Target: shikimate kinase from Eubacteriales, MKNIVLVGFMGSGKTTIGRLLSSAFTLDFLDTDALIEEKEQVSISDIFKYKGESYFRQSETNVLKSLLDEEKHSIILSTGGGMVLKDENVKLMKEIGMVIYLSASPQTIALRLENDTTRPLLEGKDKLEFITKLLEDRQKFYKNAADYIIHTDDKSLEEIIKEVEGIYEKTNGN
Starting binder, a nanobody numbered sequentially along the chain: QVQLQESGGGLVQAGGSLRLSCAASGNNFSFEESGWYRQAPGKEREFVAAIFGGGITFYADSVKGRFTISRDNAKNTVYLQMNSLKPEDTAVYYCASSLHYYWGQGTQVTVSS

Co-folded model of the target and the binder:
Amino acid sequence: MKNIVLVGFMGSGKTTIGRLLSSAFTLDFLDTDALIEEKEQVSISDIFKYKGESYFRQSETNVLKSLLDEEKHSIILSTGGGMVLKDENVKLMKEIGMVIYLSASPQTIALRLENDTTRPLLEGKDKLEFITKLLEDRQKFYKNAADYIIHTDDKSLEEIIKEVEGIYEKTNGN
Amino acid sequence: QVQLQESGGGLVQAGGSLRLSCAASGNNFSFEESGWYRQAPGKEREFVAAIFGGGITFYADSVKGRFTISRDNAKNTVYLQMNSLKPEDTAVYYCASSLHYYWGQGTQVTVSS
Repeated sequence: MKNIVLVGFMGSGKTTIGRLLSSAFTLDFLDTDALIEEKEQVSISDIFKYKGESYFRQSETNVLKSLLDEEKHSIILSTGGGMVLKDENVKLMKEIGMVIYLSASPQTIALRLENDTTRPLLEGKDKLEFITKLLEDRQKFYKNAADYIIHTDDKSLEEIIKEVEGIYEKTNGN
Repeated sequence: QVQLQESGGGLVQAGGSLRLSCAASGNNFSFEESGWYRQAPGKEREFVAAIFGGGITFYADSVKGRFTISRDNAKNTVYLQMNSLKPEDTAVYYCASSLHYYWGQGTQVTVSS
């Protein structure tokens, strides 16, 4: 079975949608953040705190390399929101499988980040405008990485899964 | 641990300029975001400027056209060039990075009339 790689900003639904696709297609669900935490034996938050963002970004690259070296197949891989920031990671993800960008509006992202107590964002109008600019900055990286884009805001989970089914059937080589 | 250190604060006359610098310890480079915030006595901390991983910048309305954020990747340093300073710019300025994961201790900027 062809691998599926999910990219998108935090709050785009990658984990939820990824787990549902895993069940629908009988694919193994993997999450790069979980794989890093398993290898490092600490949380992502602790990695940032004690080792820094640069170390974490290298750990993301190393996870992708390991998946390729192991010749992993029949998986859905959920990736961290910053995975696409490095060109090397984009190349590795495209070698792993079909890359799908799960797109969500700034309003949806802002709402989901409102409950994040580890990295509080700006309040009110400045928060939404800040996230809008951040997504504008990030969107070119997600689009550059993606083979397909799914806009999620006005769709049920069932509709999103059917859209992925259609894409997956069109690209299934065997 | 990653630490951010601000520098370049001080006392300046209205209309003057200052350049703030923010350096991260351990050669840490932020891929996501770096920015500046400020807090005047008795007020809440407010957003000043941000520069994102792809190079897009964003400014608070009160500083647009006067302040410029920039990044020197070779030095792992973020700058805030503050021109045409006003007494209302007086505050402690804080550097933040990685979507507010890291914060500095702050540097005082005082703009006299």

Every structure here, and every change in binding, was computed rather than measured.

### F52R and F58Y

The first variant changed two phenylalanines in CDR2. In the starting design, the binder's Phe52 packed against the target's Phe130, Lys133, Leu134 and Asp137, while Phe58 lay against Glu129, Phe130 and Lys133. Together, F52R and F58Y seemed, by prediction, to hurt binding badly, and the starting design remained the baseline. The model no longer placed the binder reliably, so no new contacts could be read. Arginine probably suited position 52 poorly, since it put a positive charge beside Lys133 and gave up an aromatic surface. The share due to F58Y is unknown.

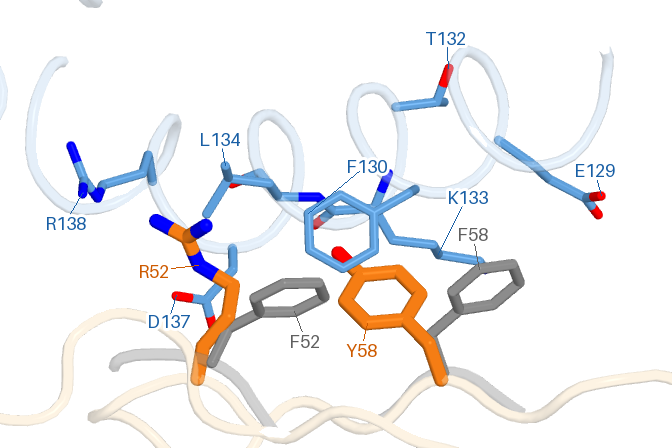
F52R and F58Y laid onto the earlier pose, with the old side chains in gray, the new ones in orange and target residues including Phe130, Lys133 and Asp137 in blue. Dashes in these pictures mark polar contacts in a single prediction; only those that persist from model to model count as bonds in the text.

### F58A

The next substitution returned to Phe58, which packed on the target's Glu129, Phe130 and Lys133, and cut it back to alanine. Following F58A, predicted binding to the target was enhanced, and this variant became the baseline. Ala58 still touched Glu129 and Lys133 but not Phe130. Nearby, the binder's Phe47 reached Asp126 and its Lys64 formed a salt bridge with Glu129. In CDR1, Phe31 lost its contacts with Glu53 and Arg57. The smaller side chain may have made room for the lysine to pair with Glu129.

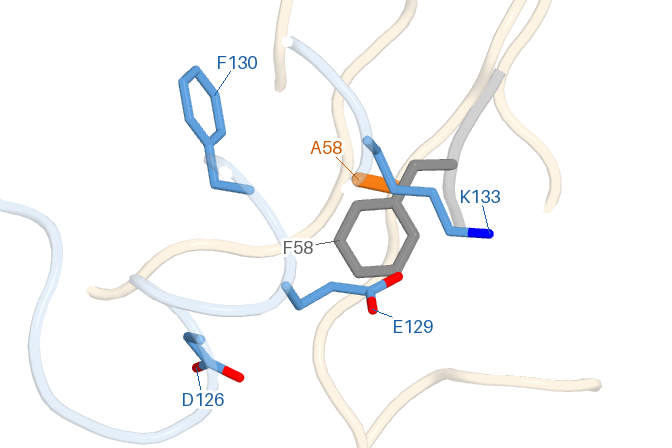
F58A beside the target's Asp126, Glu129, Phe130 and Lys133.

### F52Y and G53E

Phe52 still packed on the target's Phe130, Lys133, Leu134 and Asp137, and its neighbor Gly53 made a backbone hydrogen bond to Asp137. This variant replaced them with tyrosine and glutamate. The binder bearing F52Y and G53E was predicted to fall far short of the baseline, which was kept. No dependable binding pose emerged. A likely contributor is the glutamate, which brought a negative charge close to Asp137, though the pair cannot be separated.

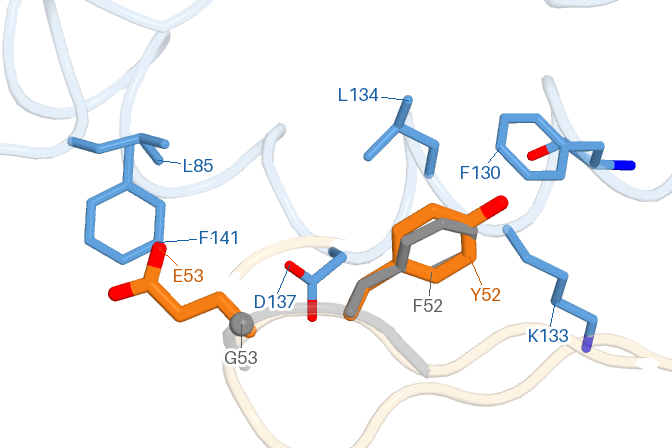
F52Y and G53E laid onto the baseline pose, near Phe130, Leu134, Asp137 and Phe141 of the target.

### G54E

Gly54, also in CDR2, offered the target only a backbone hydrogen bond to Asp137. Here it became glutamate. The substitution seemed, in the model, to hurt binding severely, and the baseline was unchanged. The predicted complex lost its definition, leaving no contacts to compare. Like charges offer a plausible reason: the new acid would sit near Asp137.

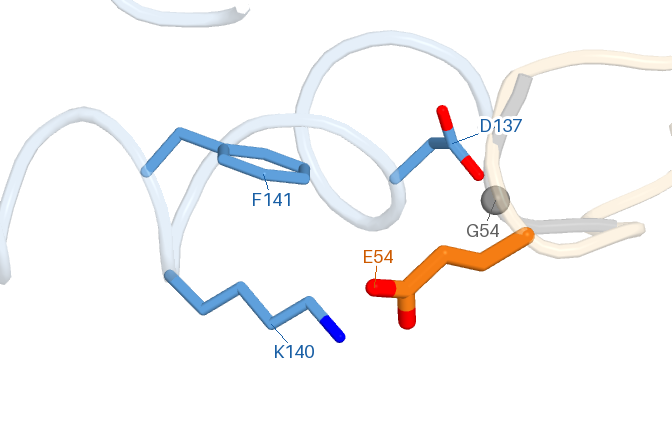
G54E laid onto the baseline pose, with the target's Asp137, Lys140 and Phe141.

### F52L

This single substitution tested whether another nonpolar side chain could replace Phe52 against the target's Phe130, Lys133, Leu134 and Asp137. Following F52L, predicted binding was greatly reduced, and the baseline stood. Again the binder had no trustworthy placement. Leucine is nonpolar but smaller than phenylalanine and lacks its ring, so greasiness alone was apparently not enough here.

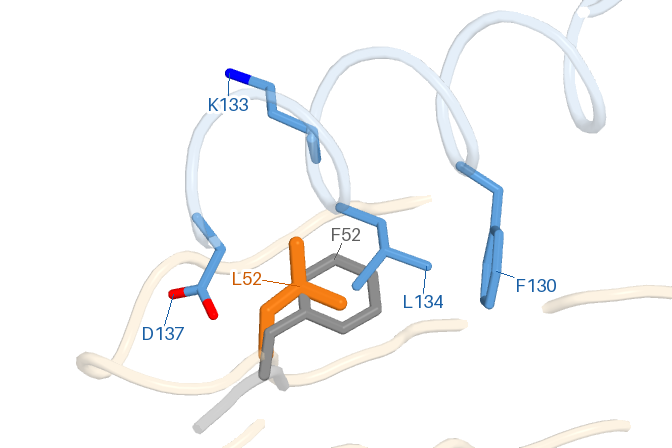
F52L laid onto the baseline pose, facing Phe130, Lys133, Leu134 and Asp137 of the target.

### N28L and E33N

Two CDR1 residues changed together. Asn28 came only marginally near the target's Lys51, Glu53, Ser54 and Tyr55, whereas Glu33 packed on Phe130. The binder bearing N28L and E33N was predicted to perform far worse than the baseline, so neither substitution was carried forward. The interface could not be modelled with confidence. Leucine may have been a poor match for the mostly polar surroundings of position 28, but the contacts do not show which change did the damage.

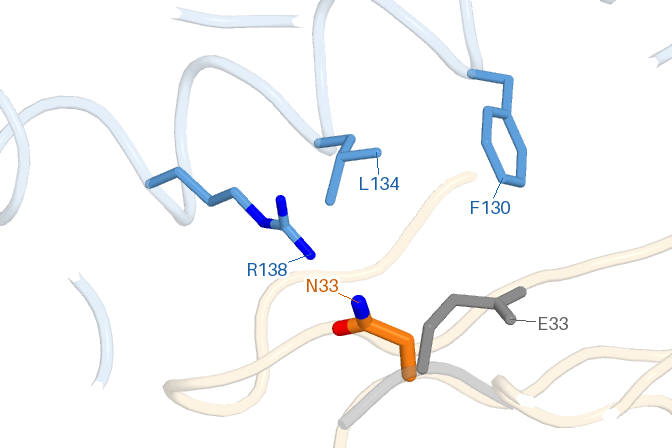
E33N laid onto the baseline pose, near the target's Phe130, Leu134 and Arg138.

### E33D

Glu33, still packed on the target's Phe130, was next shortened to aspartate, which keeps the negative charge. The substitution seemed, by prediction, to help binding, and the variant became the new baseline. Asp33 formed a salt bridge with the target's Arg138, despite lying near the like-charged Asp137. The binder's Leu99 also gained packing on Leu134. The new ion pair probably outweighed the lost contact with Phe130.

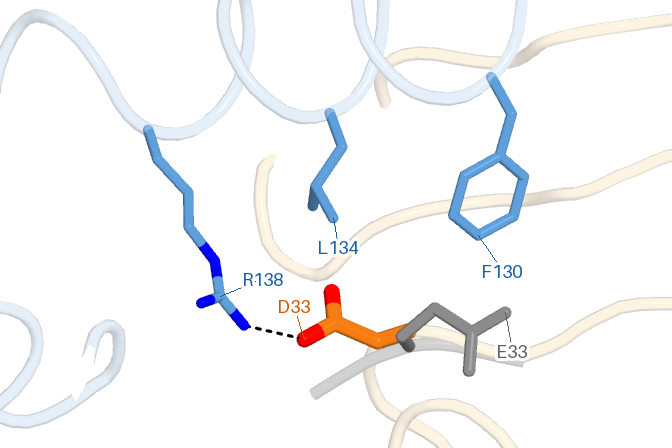
E33D beside the target's Phe130, Leu134 and Arg138.

### L99Y

In CDR3, Leu99 packed on the target's Phe130 and Leu134. This variant put tyrosine there. Following L99Y, predicted binding was greatly reduced, and the baseline was retained. Tyr99 touched Phe48 and Arg119 instead, and the binder's Ala58 lost its contact with Glu129. The larger, more polar side chain probably did not fit the nonpolar site that leucine had filled.

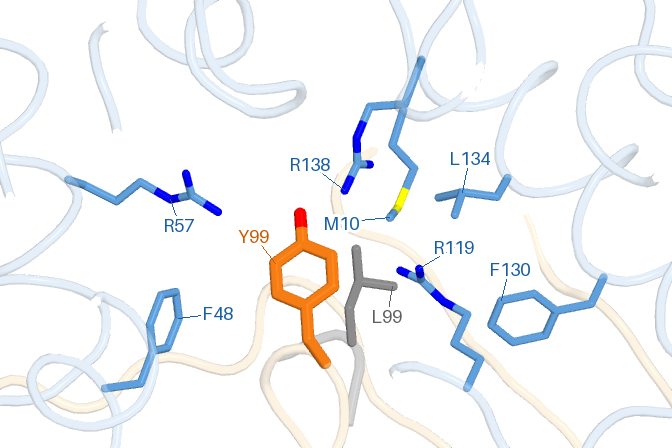
L99Y among target residues including Phe48, Arg119, Phe130 and Leu134.

### I56R and Y102H

Ile56 in CDR2 packed on the target's Lys133, Glu136 and Asp137 and made a backbone hydrogen bond to Asp137. Tyr102 in CDR3 packed on Phe48, and its side chain hydrogen-bonded to the backbone of Phe48 and Glu53. The binder bearing I56R and Y102H was predicted to be much weaker than the baseline, which did not change. Its pose was too uncertain to interpret. Any attraction between arginine and the two acids was evidently insufficient, perhaps because Lys133 was also close, but the fault cannot be assigned to either substitution.

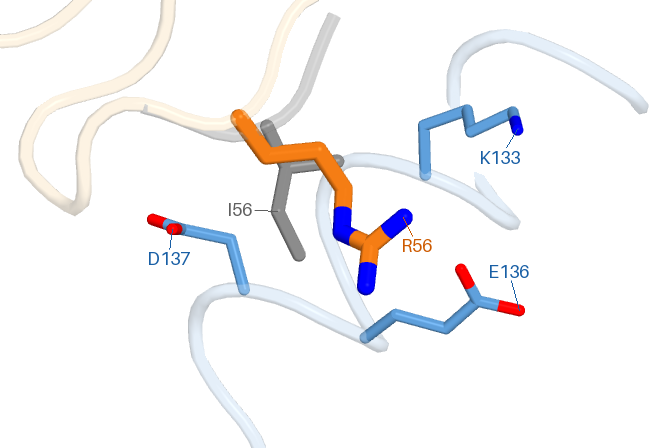
I56R near the target's Lys133, Glu136 and Asp137.

### E32Y and G53F

Glu32 in CDR1 had no stable contact with the target, and Gly53 in CDR2 only grazed Asp137. Both were replaced by aromatic residues. The pair seemed, in the prediction, to help binding, and both substitutions entered the baseline. Tyr32 packed on Glu53 and Arg57, while Phe53 packed on Leu85 and Phe141. In CDR3, His100 gained packing on Pro120 and Tyr101 a hydrogen bond to Arg119. Tyr37 and Ala58 each lost a contact. The added aromatic surface probably helped, though its two sources were not tested apart.

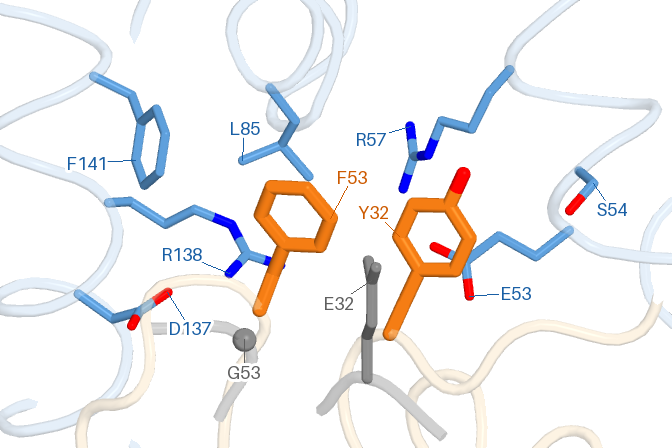
E32Y and G53F with target residues including Glu53, Arg57, Leu85 and Phe141.

### G55Y and A58Y

Gly55 made a backbone hydrogen bond to the target's Asp137, and Ala58 packed on Lys133. This variant placed tyrosine at both positions. Following G55Y and A58Y, predicted binding was greatly reduced, and the baseline was kept. No reliable arrangement of the two proteins was found. Two bulky side chains may have been too much for this close-packed stretch, but their effects were not isolated.

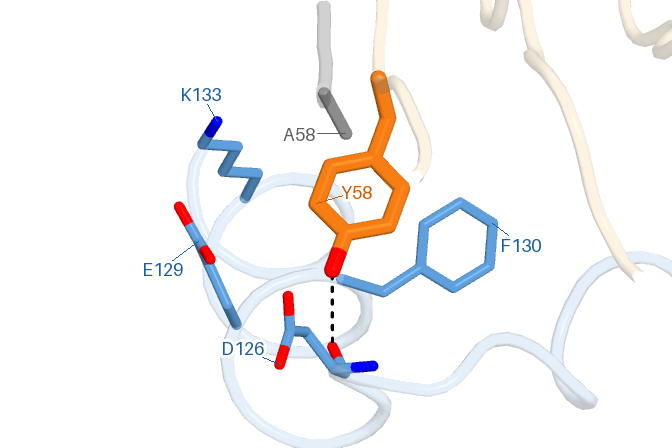
A58Y near the target's Asp126, Glu129, Phe130 and Lys133.

### F53Y and Y101G

Phe53 packed on the target's Leu85 and Phe141. Tyr101 packed on Ser45 and Phe48 and hydrogen-bonded to Arg119. The binder bearing F53Y and Y101G was predicted to underperform the baseline, which stood. Tyr53 kept both of its predecessor's contacts, but Gly101 made only slight contact with Pro120. Tyr37 gained hydrogen bonds to the backbone of Pro120 and Leu121, while Ser98 lost its bond to Glu53. Losing the Tyr101 side chain is the likelier cause, though not a proven one.

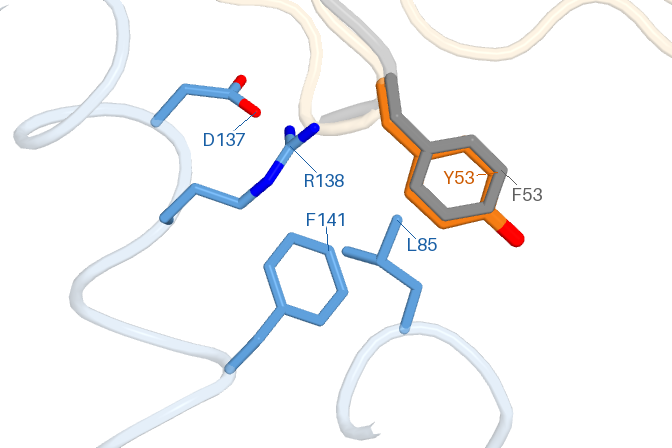
F53Y near the target's Leu85, Asp137, Arg138 and Phe141.

### I56Y

Ile56 packed on the target's Lys133, Glu136 and Asp137, with a backbone hydrogen bond to Asp137. Here it alone became tyrosine. The substitution seemed, by prediction, to hurt binding, and isoleucine was retained. Tyr56 kept the backbone bond and the packing on both acids but lost Lys133, and Tyr101 lost its hydrogen bond to Arg119. The bulkier ring apparently fitted less well than isoleucine.

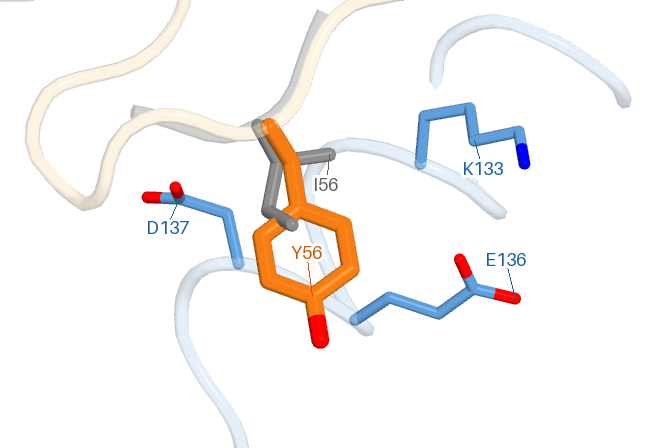
I56Y beside the target's Lys133, Glu136 and Asp137.

### G55I

Gly55, with its backbone hydrogen bond to the target's Asp137, was changed on its own to isoleucine. Following G55I, predicted binding was greatly reduced, and the baseline remained. The modelled interface was no longer well defined. Since glycine has no side chain, the likeliest problem is the added bulk.

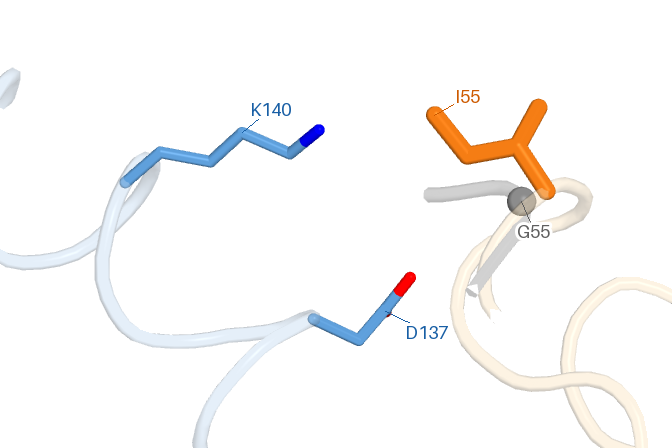
G55I laid onto the baseline pose, near the target's Asp137 and Lys140.

### F29D and G54A

Phe29 in CDR1 had no lasting contact with the target, while Gly54 made a backbone hydrogen bond to Asp137. They became aspartate and alanine. The binder bearing F29D and G54A was predicted to outperform the baseline and replaced it. Asp29 hydrogen-bonded to Ser54. Ala54 kept the backbone bond and added packing on Phe141. Gln1 now packed on Tyr50, and Tyr32 gained contacts with Glu53 and Leu85, although Tyr101 and Tyr102 each lost a hydrogen bond. Both new residues gained contacts that suit their chemistry, so either or both may have contributed.

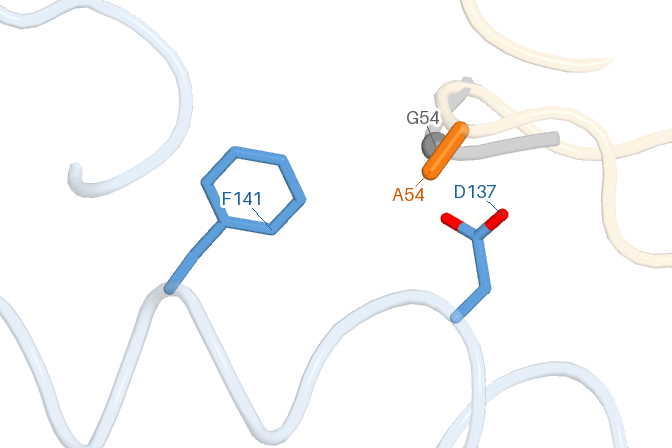
G54A beside the target's Asp137 and Phe141.

### F53I and S98R

Phe53 packed on the target's Leu85 and Phe141 and made a backbone hydrogen bond to Asp137. Ser98 in CDR3 packed on Phe48 and hydrogen-bonded to Glu53. The two substitutions together seemed, in the model, to hurt binding, and the baseline held. Ile53 kept those contacts and added Arg138. Arg98 formed a salt bridge with Glu53 but left Phe48, while Gln1 lost Tyr50 and Tyr32 lost Glu53. The new ion pair probably did not repay these losses.

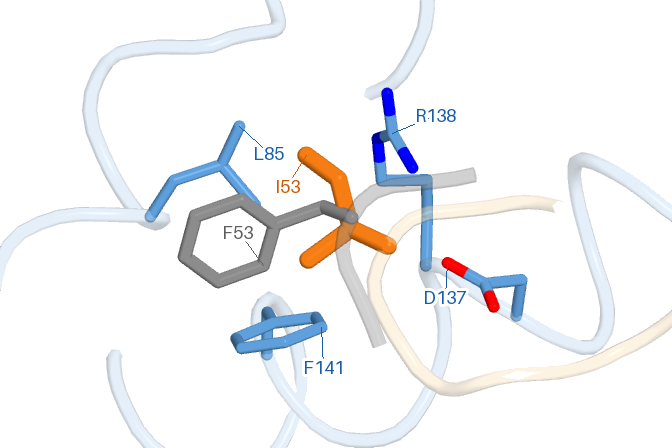
F53I near the target's Leu85, Asp137, Arg138 and Phe141.

### The best design

The best design was the variant that introduced F29D and G54A, which also carried E32Y, E33D, G53F and F58A. It was predicted to bind far better than the starting nanobody.

Final binder: QVQLQESGGGLVQAGGSLRLSCAASGNNDSFYDSGWYRQAPGKEREFVAAIFFAGITAYADSVKGRFTISRDNAKNTVYLQMNSLKPEDTAVYYCASSLHYYWGQGTQVTVSS

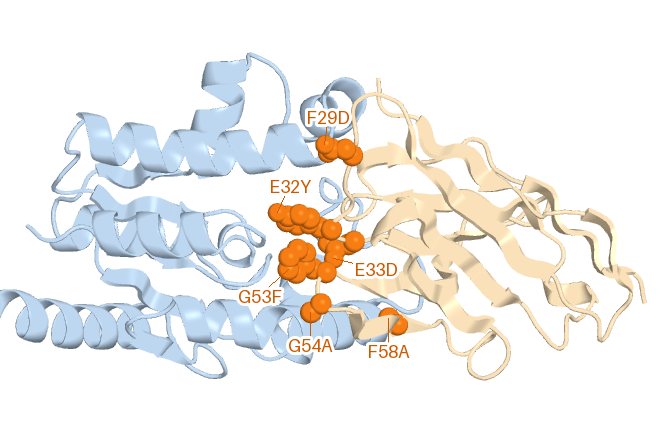
The whole complex, with the target in pale blue, the binder in pale orange and the side chains that differ from the start as orange spheres.

### What this target wants from a binder

The predictions favor a nonpolar core. Phe52 sits on the target's Phe130, Lys133, Leu134 and Asp137, and leucine alone could not replace it; arginine and tyrosine also failed, though in company. Leu99 was preferred to tyrosine beside Phe130 and Leu134, and Ile56 to tyrosine beside Lys133, Glu136 and Asp137.

Around Asp137, they favor small residues that keep backbone hydrogen bonds. Position 55 is best left as glycine. Position 54 accepted alanine, in a pair, but not glutamate. Position 53 can be larger: phenylalanine, introduced alongside Tyr32, reached Leu85 and Phe141. Added acids are best avoided at 53 and 54, although the evidence at 53 comes from a pair. At position 58, alanine was better than phenylalanine.

Charge helps when it has a partner. Asp33 is favored opposite Arg138, and Lys64 opposite Glu129. Asp29 can pair with Ser54, though its benefit was not isolated. In CDR3, Ser98, Tyr101 and Tyr102 are worth keeping for their contacts around Phe48, but each was tested only alongside another change, so that advice is more tentative.